# Designing a minibinder against an Anaeromyxobacter protein

How do you grip an exposed greasy knob surrounded by positive charge? That is the problem posed by this site on a chalcone isomerase domain-containing protein from Anaeromyxobacter. Every structure and outcome here is a computer model's view of the interface, not a laboratory measurement.

Our target: MTSFPLRFTLFGALVFAGPAAGPAFARDVAGVRLPEAIEVDDTELRLNGAGLRWATVFNVKVYVSALYLATPSKDPNAIVQADEPKSVLTRFLRRMGKEKIIGAFRQGFERNSGADAEALQPWLERVAAALPAEVKEGMEVAVTYVPGKGTTVAGPSGQVTIAGKPFADAMFRSWLGARPADAGVKKAMLGR

Our starting binder, 63 residues long: MDFFDKIEDAAENGDVKEFKKYFKKMFKWYKKNGFTPEAKKKFREVAKKNGDFVDEDFIDELL

Modelled complex:
Amino acid sequence: MTSFPLRFTLFGALVFAGPAAGPAFARDVAGVRLPEAIEVDDTELRLNGAGLRWATVFNVKVYVSALYLATPSKDPNAIVQADEPKSVLTRFLRRMGKEKIIGAFRQGFERNSGADAEALQPWLERVAAALPAEVKEGMEVAVTYVPGKGTTVAGPSGQVTIAGKPFADAMFRSWLGARPADAGVKKAMLGR
Amino acid sequence: MDFFDKIEDAAENGDVKEFKKYFKKMFKWYKKNGFTPEAKKKFREVAKKNGDFVDEDFIDELL
């Protein structure tokens, strides 16, 4: 069985559920239409919450990140600790260079994963190799954990899967840890 | 670290290079150490007042 093609466009097509005006299957967050559910390895994950990173000094909207869970939760530690499928989908509203993206994860490991951080940093090199030099406006990056398979980082031009729960925990702590990349995004992902 | 006087002096003199140098240095320090509401407000005011110095590449560098 091959790795999951988790690359998908969140634009419009799923929102239209067909030619008739049916129930909404998507949620609008900061102008980004997000499906209420996605399928990962035959498991339905539901949208738990999504948030906008807004650089207010420059009045610039940077990205929307959406958390999908099998079991809804407002408890960030329980979400990270659970050995269940989980996904964060990020839609970029502004270009972002690869080194900024990887640097954010590296800093997240250092701030949130304690003694494990140093041993996990080399695996980010493999993630870096799977990303383009620049993620452009409108492009998406998905980080998806599946028990027994690992964490797949899927970008516009490729993907990579890193085995092991410790790496998954460190990655998801970037959004959900005690020192998240963006406090507002964390709060919104938790439905708060 | 507070370079707002230097940033404002550079802007007043039309010295884009000096403006960007101190803006970047101070912004990155606050990004690492945490913005206060007052500092964030000052950065916003300076960036808005000097919009032609605060171009898209400069913003990308700071994000």
């Amino acid at each position: 069985m091959t790795s999951f093609p988790l690359r998908f466009t969140l634009f419009g097509a799923l929102v239209f559920a067909g030619p008739a005006a049916g129930p909404a299957f998507a949620r609008d967050v900061a102008g980004v239409r997000l499906p209420e559910a996605i399928e990962v390895d035959d498991t339905e994950l539901r949208l738990n919450g999504a948030g906008l990173r807004w650089a207010t000094v420059f009045n610039v909207k940077v990205y929307v990140s959406a958390l999908y869970l099998a079991t809804p939760s407002k408890d960030p530690n329980a979400i990270v600790q659970a050995d269940e499928p989980k996904s964060v989908l990020t839609r970029f509203l502004r270009r972002m260079g690869k080194e900024k993206i990887i640097g954010a994860f590296r800093q997240g490991f250092e701030r949130n994963s304690g003694a494990d951080a140093e041993a996990l940093q080399p695996w980010l090199e493999r993630v870096a190799a799977a990303l383009p030099a620049e993620v452009k406006e409108g492009m998406e990056v998905a980080v998806t954990y599946v028990p027994g398979k690992g964490t797949t980082v899927a970008g516009p031009s490729g993907q990579v899967t890193i085995a092991g729960k410790p790496f998954a925990d460190a990655m998801f702590r970037s959004w959900l840890g005690a020192r998240p990349a963006d406090a507002g995004v964390k709060k919104a992902m938790l439905g708060r | 670290m507070d370079f707002f006087d230097k940033i404002e002096d550079a802007a007043e003199n039309g010295d884009v290079k000096e403006f960007k140098k101190y803006f970047k240095k101070m912004f990155k320090w606050y990004k690492k150490n945490g913005f206060t509401p007052e500092a964030k407000k000052k950065f916003r005011e300076v960036a808005k007042k000097n919009g032609d110095f605060v171009d898209e590449d400069f913003i990308d560098e700071l994000l």

The knob is the target's Val57 and Phe58, and the charges include its Arg53, Arg94, Arg95, Lys100 and Arg111. The binder cups the knob with helices 2, 3 and 4, and helix 4 also offers acidic side chains to the target's Arg94 and Arg95. We compare each variant with the baseline, the best design so far. All changes are in the binder.

1. After p.Leu62Met, the binder is predicted to bind more tightly. Both leucine and methionine at this helix 4 position rest against the target's Phe58, so the contacts alone don't explain the gain. Perhaps the flexible, sulfur-bearing chain settles better against the ring. Met62 joins the baseline.

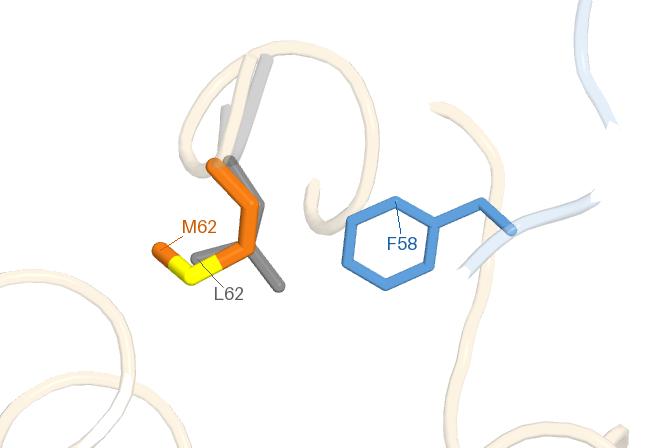
The p.Leu62Met change beside target Phe58, with the old side chain gray, the new one orange and the target blue. These views use one predicted model apiece and draw its polar contacts as dashes; the text follows the consensus of the predictions, so the two can differ.

2. With p.Lys32Glu introduced, predicted affinity holds steady. On helix 2, a backbone hydrogen bond with target Arg111 gives way to salt bridges with target Arg111 and Arg179. Meanwhile, binder Arg44 loses its hydrogen bond to target Thr56, which may offset the gain. We keep the baseline.

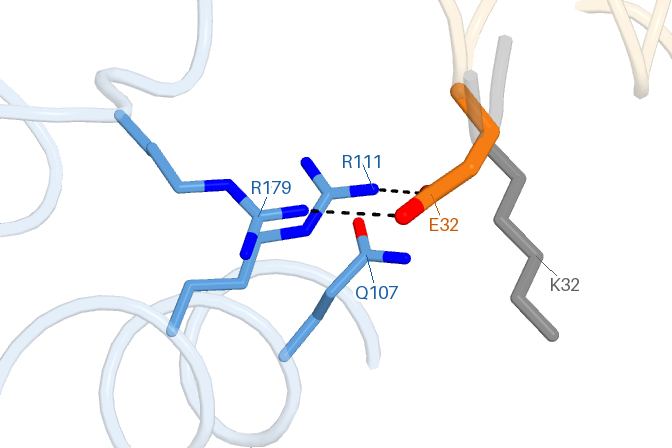
The p.Lys32Glu change near target Gln107, Arg111 and Arg179.

3. Judged against the baseline, the variant with p.Lys31Gly, p.Arg44Tyr, p.Glu56Leu and p.Leu63Met has a far looser predicted hold. No reliable bound arrangement emerges. Leucine cannot reproduce binder Glu56's salt bridge to target Arg94, and glycine may destabilize helix 2, but we cannot apportion blame.

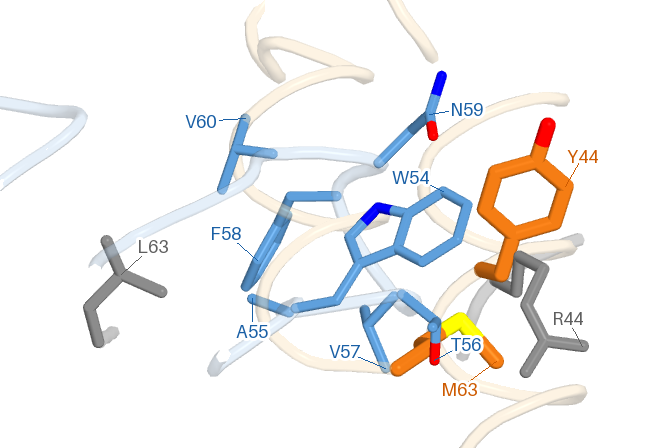
The p.Leu63Met and p.Arg44Tyr changes, overlaid on the earlier pose, along target Trp54 to Val60.

4. Predicted affinity following p.Lys31Arg, p.Arg44Trp, p.Ile59Val and p.Leu63Asp decreases sharply from the baseline. The binder's placement becomes uncertain. One suspect is the charged aspartate, replacing a leucine that lies against target Val60 and Val62.

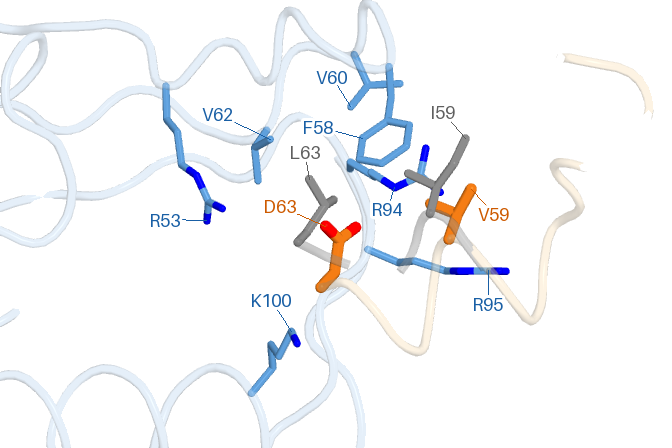
The p.Leu63Asp and p.Ile59Val changes, overlaid on the earlier pose, near target Phe58, Val60 and Val62.

5. The binder bearing p.Phe23His, p.Lys31Trp, p.Arg44Gln and p.Glu56Asp is predicted to stick far worse than the baseline. We get no trustworthy contacts. Histidine may be too polar a partner for target Phe58, or aspartate too short to reach target Arg94.

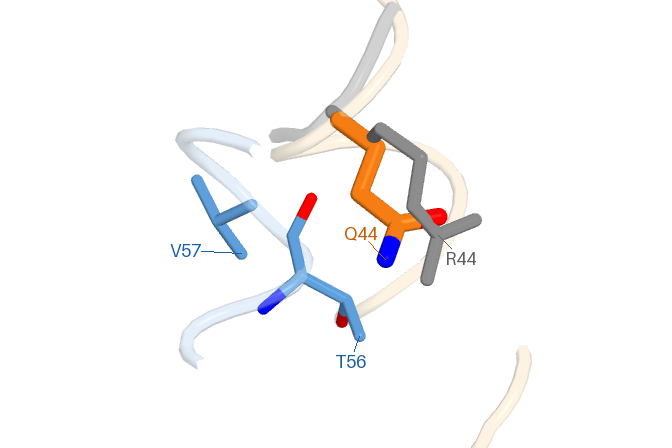
The p.Arg44Gln change, overlaid on the earlier pose, beside target Thr56 and Val57.

6. After p.Arg44Met, the binder is expected to bind about as before. This helix 3 residue gives up its hydrogen bond and packing with target Thr56 but still leans on target Val57. Arginine's charged tip therefore seems dispensable, with methionine standing in for its greasy stem. The baseline retains arginine.

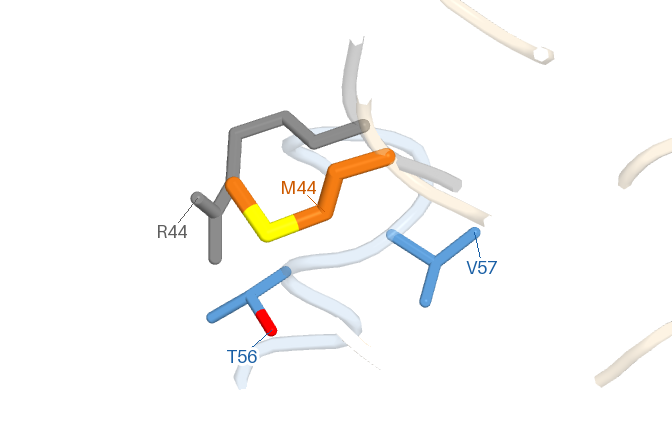
The p.Arg44Met change beside target Thr56 and Val57.

7. With p.Lys31Gln, p.Lys40Asn, p.Arg44Lys and p.Leu63Ala introduced, computed affinity falls steeply. Binder Ala63 makes backbone hydrogen bonds with target Arg53 and Lys100 but no longer reaches target Val60 and Val62. Binder Ile59 shifts from target Arg94 to target Val60, and hydrogen bonds to target Thr56 and Arg94 disappear. Removing a positive charge near target Lys100 evidently doesn't compensate. The lost leucine packing is a plausible cause, though it is not isolated here.

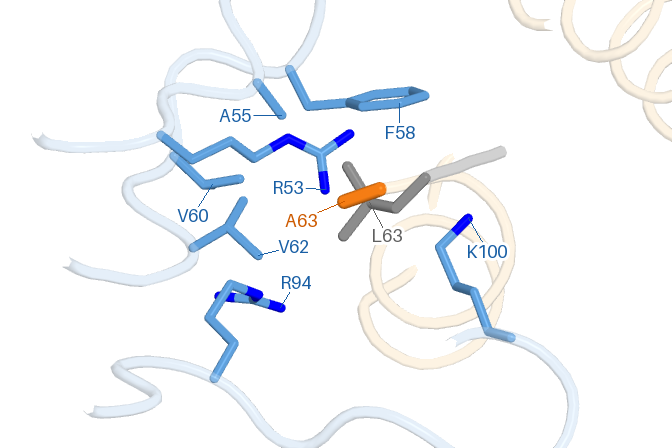
The p.Leu63Ala change among target Arg53, Val60, Val62 and Lys100.

8. Against the baseline, the variant with p.Phe27Tyr, p.Glu56Asp, p.Ile59Phe and p.Leu63Phe has a much looser modelled grip. Its docking is unresolved. The new rings at binder positions 59 and 63 might crowd the target's Phe58 and Val60, while the shorter acid might strain the bridge to its Arg94.

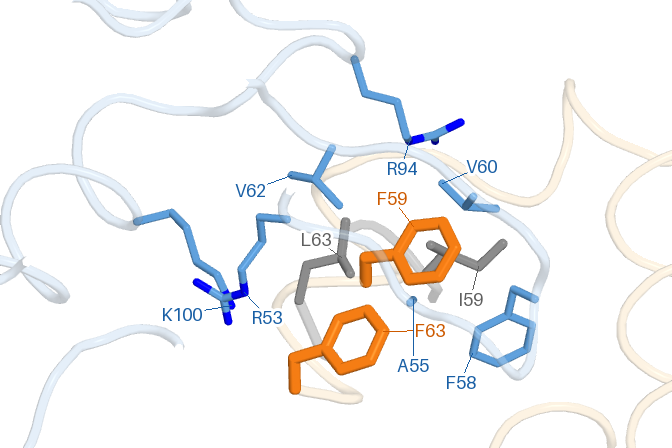
The p.Leu63Phe and p.Ile59Phe changes near target Phe58, Val60 and Arg94.

9. Predicted affinity following p.Phe43Tyr is maintained. Either ring on helix 3 covers target Val57, so there appears to be room for a hydroxyl, although binder Arg44 loses its hydrogen bond to target Thr56. The baseline stays.

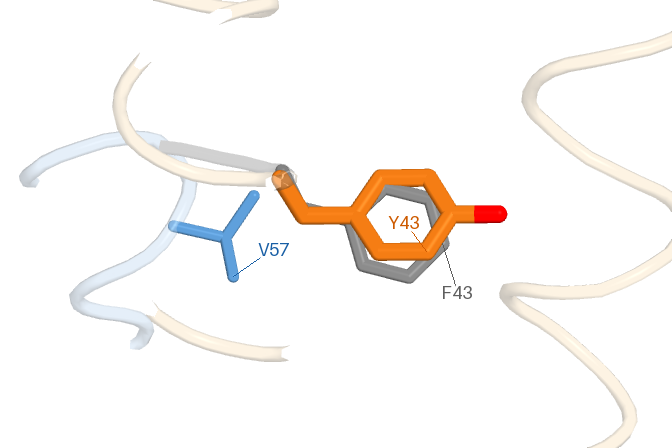
The p.Phe43Tyr change beside target Val57.

10. The binder bearing p.Phe27Leu is expected to stick far worse than the baseline. From helix 2, the phenylalanine spans both Val57 and Phe58 of the target, and with leucine no convincing complex forms. Since leucine is also hydrophobic, the ring's reach or flat face probably matters.

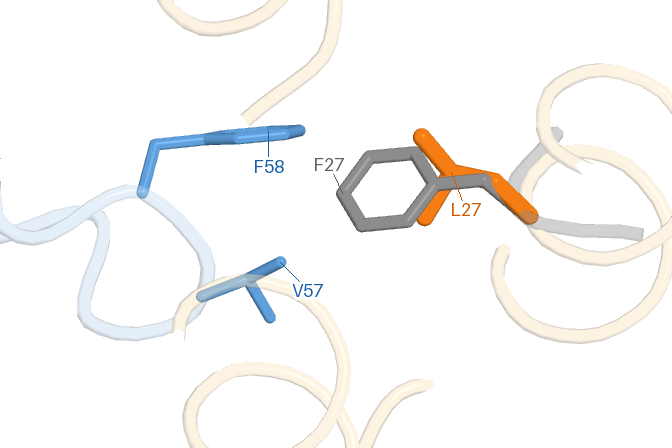
The p.Phe27Leu change, overlaid on the earlier pose, beside target Val57 and Phe58.

11. After p.Asn33Gln, p.Val54Thr, p.Phe58Leu and p.Met62Leu, the binder is predicted to bind far more loosely, and its position is undetermined. The binder's Asn33 and its own Phe58 have no consistent target contact, though the latter might support the fold. The other changes put a hydroxyl beside the target's Phe58 and undo our earlier methionine gain. Any of them could contribute.

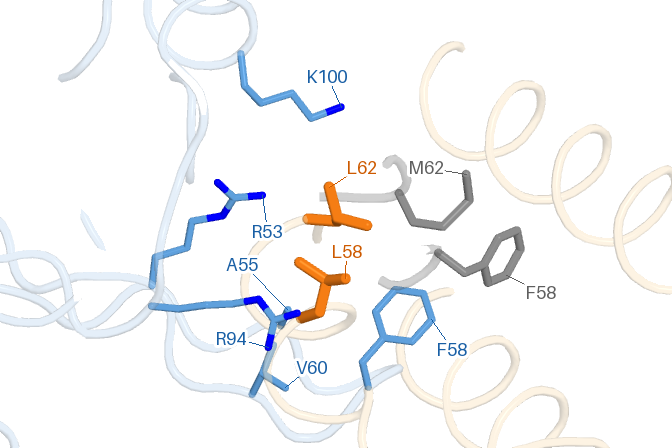
The binder's p.Met62Leu and p.Phe58Leu changes, overlaid on the earlier pose, near target Phe58, Val60 and Arg94.

12. With p.Glu56Ile introduced, predicted affinity plunges, leaving no dependable pose. This helix 4 glutamate holds target Arg94 through a salt bridge and a backbone hydrogen bond. Isoleucine removes the charge, and its branched shape may also sit awkwardly in a helix.

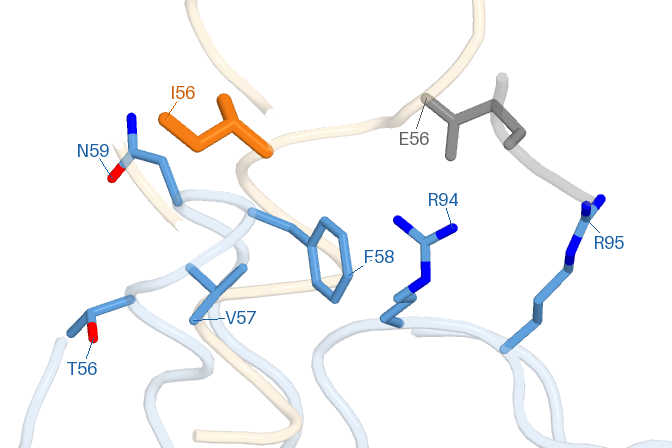
The p.Glu56Ile change, overlaid on the earlier pose, with target Phe58, Arg94 and Arg95.

13. Judged against the baseline, the p.Leu63Glu variant's predicted hold is far looser, with no settled binding geometry. An acid might seem at home on this positive target, but the binder's terminal leucine touches target Val60 and Val62. That local patch apparently calls for a nonpolar partner.

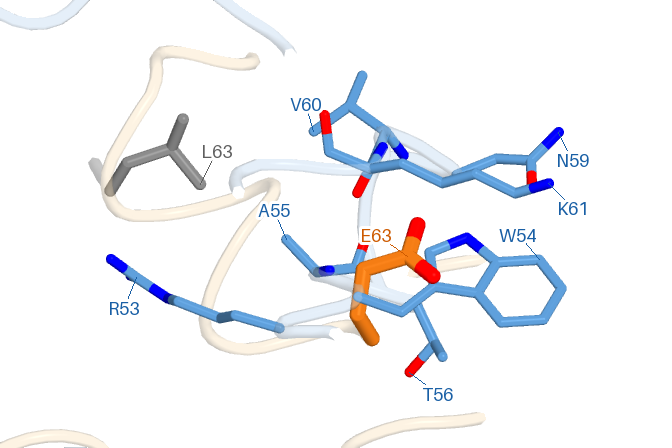
The p.Leu63Glu change, overlaid on the earlier pose, near target Arg53, Ala55 and Val60.

14. Computed affinity following p.Asp60Asn decreases from the baseline. On helix 4, salt bridges to target Arg94 and Arg95 become just a hydrogen bond to the former. That arginine also loses its backbone hydrogen bond with binder Glu56 and its packing with binder Ile59, while gaining contact with binder Leu63. Binder Arg44's hydrogen bond to target Thr56 goes too. Because asparagine nearly matches aspartate in shape, the missing charge is the likely cause.

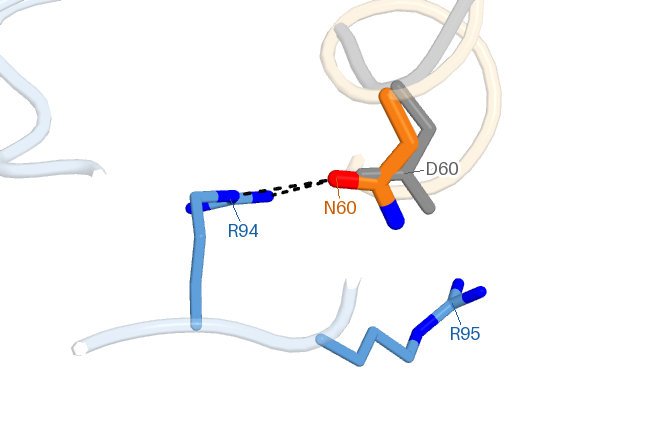
The p.Asp60Asn change beside target Arg94 and Arg95.

15. The binder bearing p.Glu56Met is predicted to stick far worse than the baseline, and it cannot be placed reliably. Methionine is unbranched and comfortable in helices, yet it fares like isoleucine. That points to what both lack, a negative charge for target Arg94.

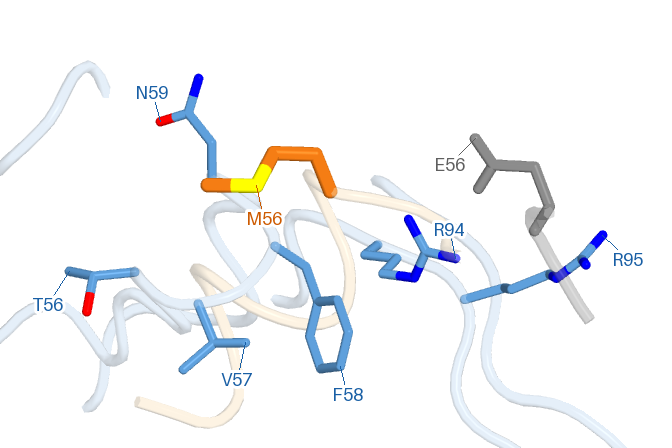
The p.Glu56Met change, overlaid on the earlier pose, with target Phe58, Arg94 and Arg95.

16. After p.Phe23Tyr, p.Phe43Lys, p.Val54Gln and p.Ile59Leu, the binder is expected to bind much more loosely. All four original residues touch the target's Val57 or Phe58. There is no credible new interface to inspect, but adding polarity and charge to this greasy cup plausibly spoils it.

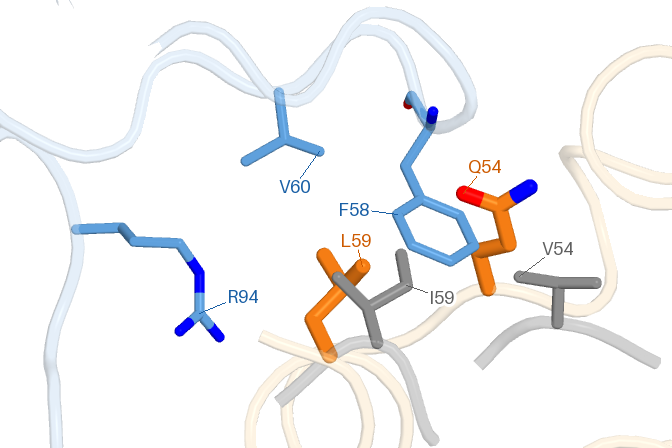
The p.Ile59Leu and p.Val54Gln changes near target Phe58, Val60 and Arg94.

17. With p.Phe27Tyr, p.Lys32Glu, p.Lys40Ile and p.Ala47Ile introduced, predicted affinity rises. Binder Tyr27 keeps a ring against target Val57 and Phe58. On helix 3, Ile47 reaches both, where alanine meets only the latter, and binder Phe35 now touches target Val57 too. Binder Glu32 pairs with target Arg111 and Arg179, binder position 40 still only grazes the target, and binder Arg44 loses a hydrogen bond to target Thr56. Since p.Lys32Glu alone makes little difference, fuller enclosure of the knob is an attractive explanation, but no single change can claim the credit. All four enter the baseline.

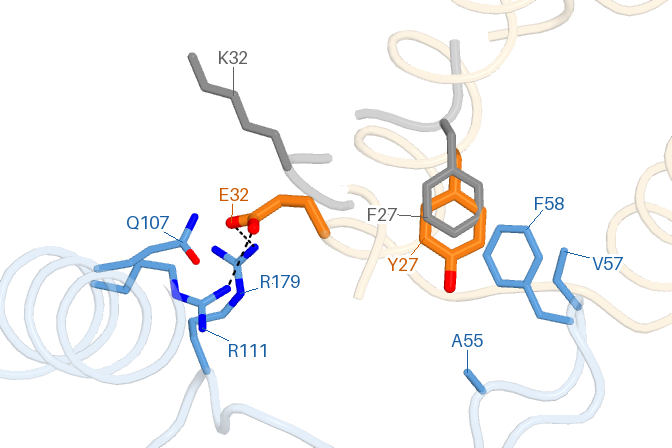
The p.Phe27Tyr and p.Lys32Glu changes with target Val57, Phe58, Arg111 and Arg179.

18. Judged against this new baseline, the p.Leu63Ile variant's predicted hold is neither firmer nor looser. Isoleucine preserves the backbone hydrogen bond with target Arg53 and the packing against target Val62 and Arg94, and adds target Ala55 and Phe58. The extra contacts bring no clear benefit, suggesting that either side chain fills the space adequately. Leucine stays.

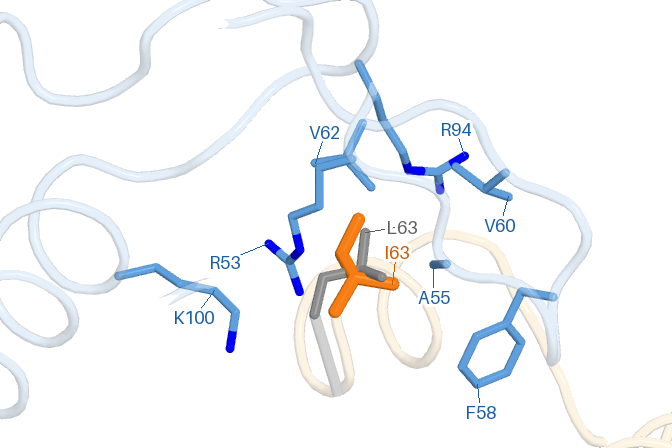
The p.Leu63Ile change among target Arg53, Ala55, Phe58, Val62 and Arg94.

Our best design is therefore variant 17, carrying p.Phe27Tyr, p.Lys32Glu, p.Lys40Ile, p.Ala47Ile and p.Leu62Met. Its interface is confidently modelled, and it is predicted to bind far better than the starting design.

Its sequence: MDFFDKIEDAAENGDVKEFKKYFKKMYKWYKENGFTPEAIKKFREVIKKNGDFVDEDFIDEML

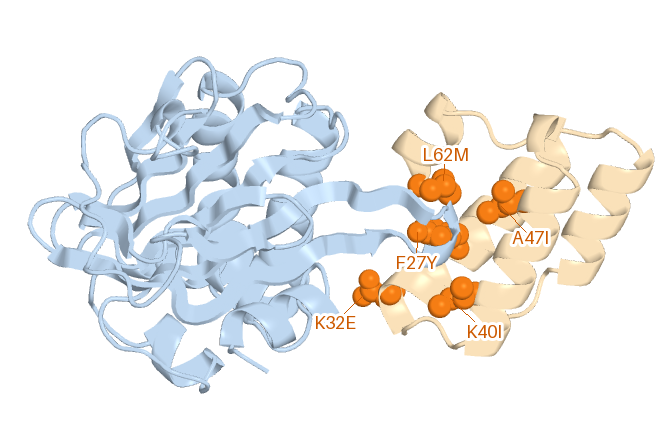
The final complex, with the target pale blue, the binder pale orange and side chains that differ from the start as orange spheres.

So what does this target want? First, the predictions favor a snug hydrophobic cup around its Val57 and Phe58. In the binder, that means an aromatic ring at 27, phenylalanine or tyrosine at 43, and methionine over leucine at 62. Binder Phe23, Ile47, Val54 and Ile59 complete the lining, although none is tested alone.

Second, they favor acids at binder positions 56 and 60, facing the target's Arg94 and Arg95. Charge seems to matter much less at binder positions 32 and 44.

Third, they favor leucine or isoleucine at binder position 63, against the target's Val62. The moves to avoid are putting an acid there, neutralizing either key acid on helix 4, trading the ring at 27 for a smaller aliphatic chain and, more tentatively, lining the cup with strongly polar side chains.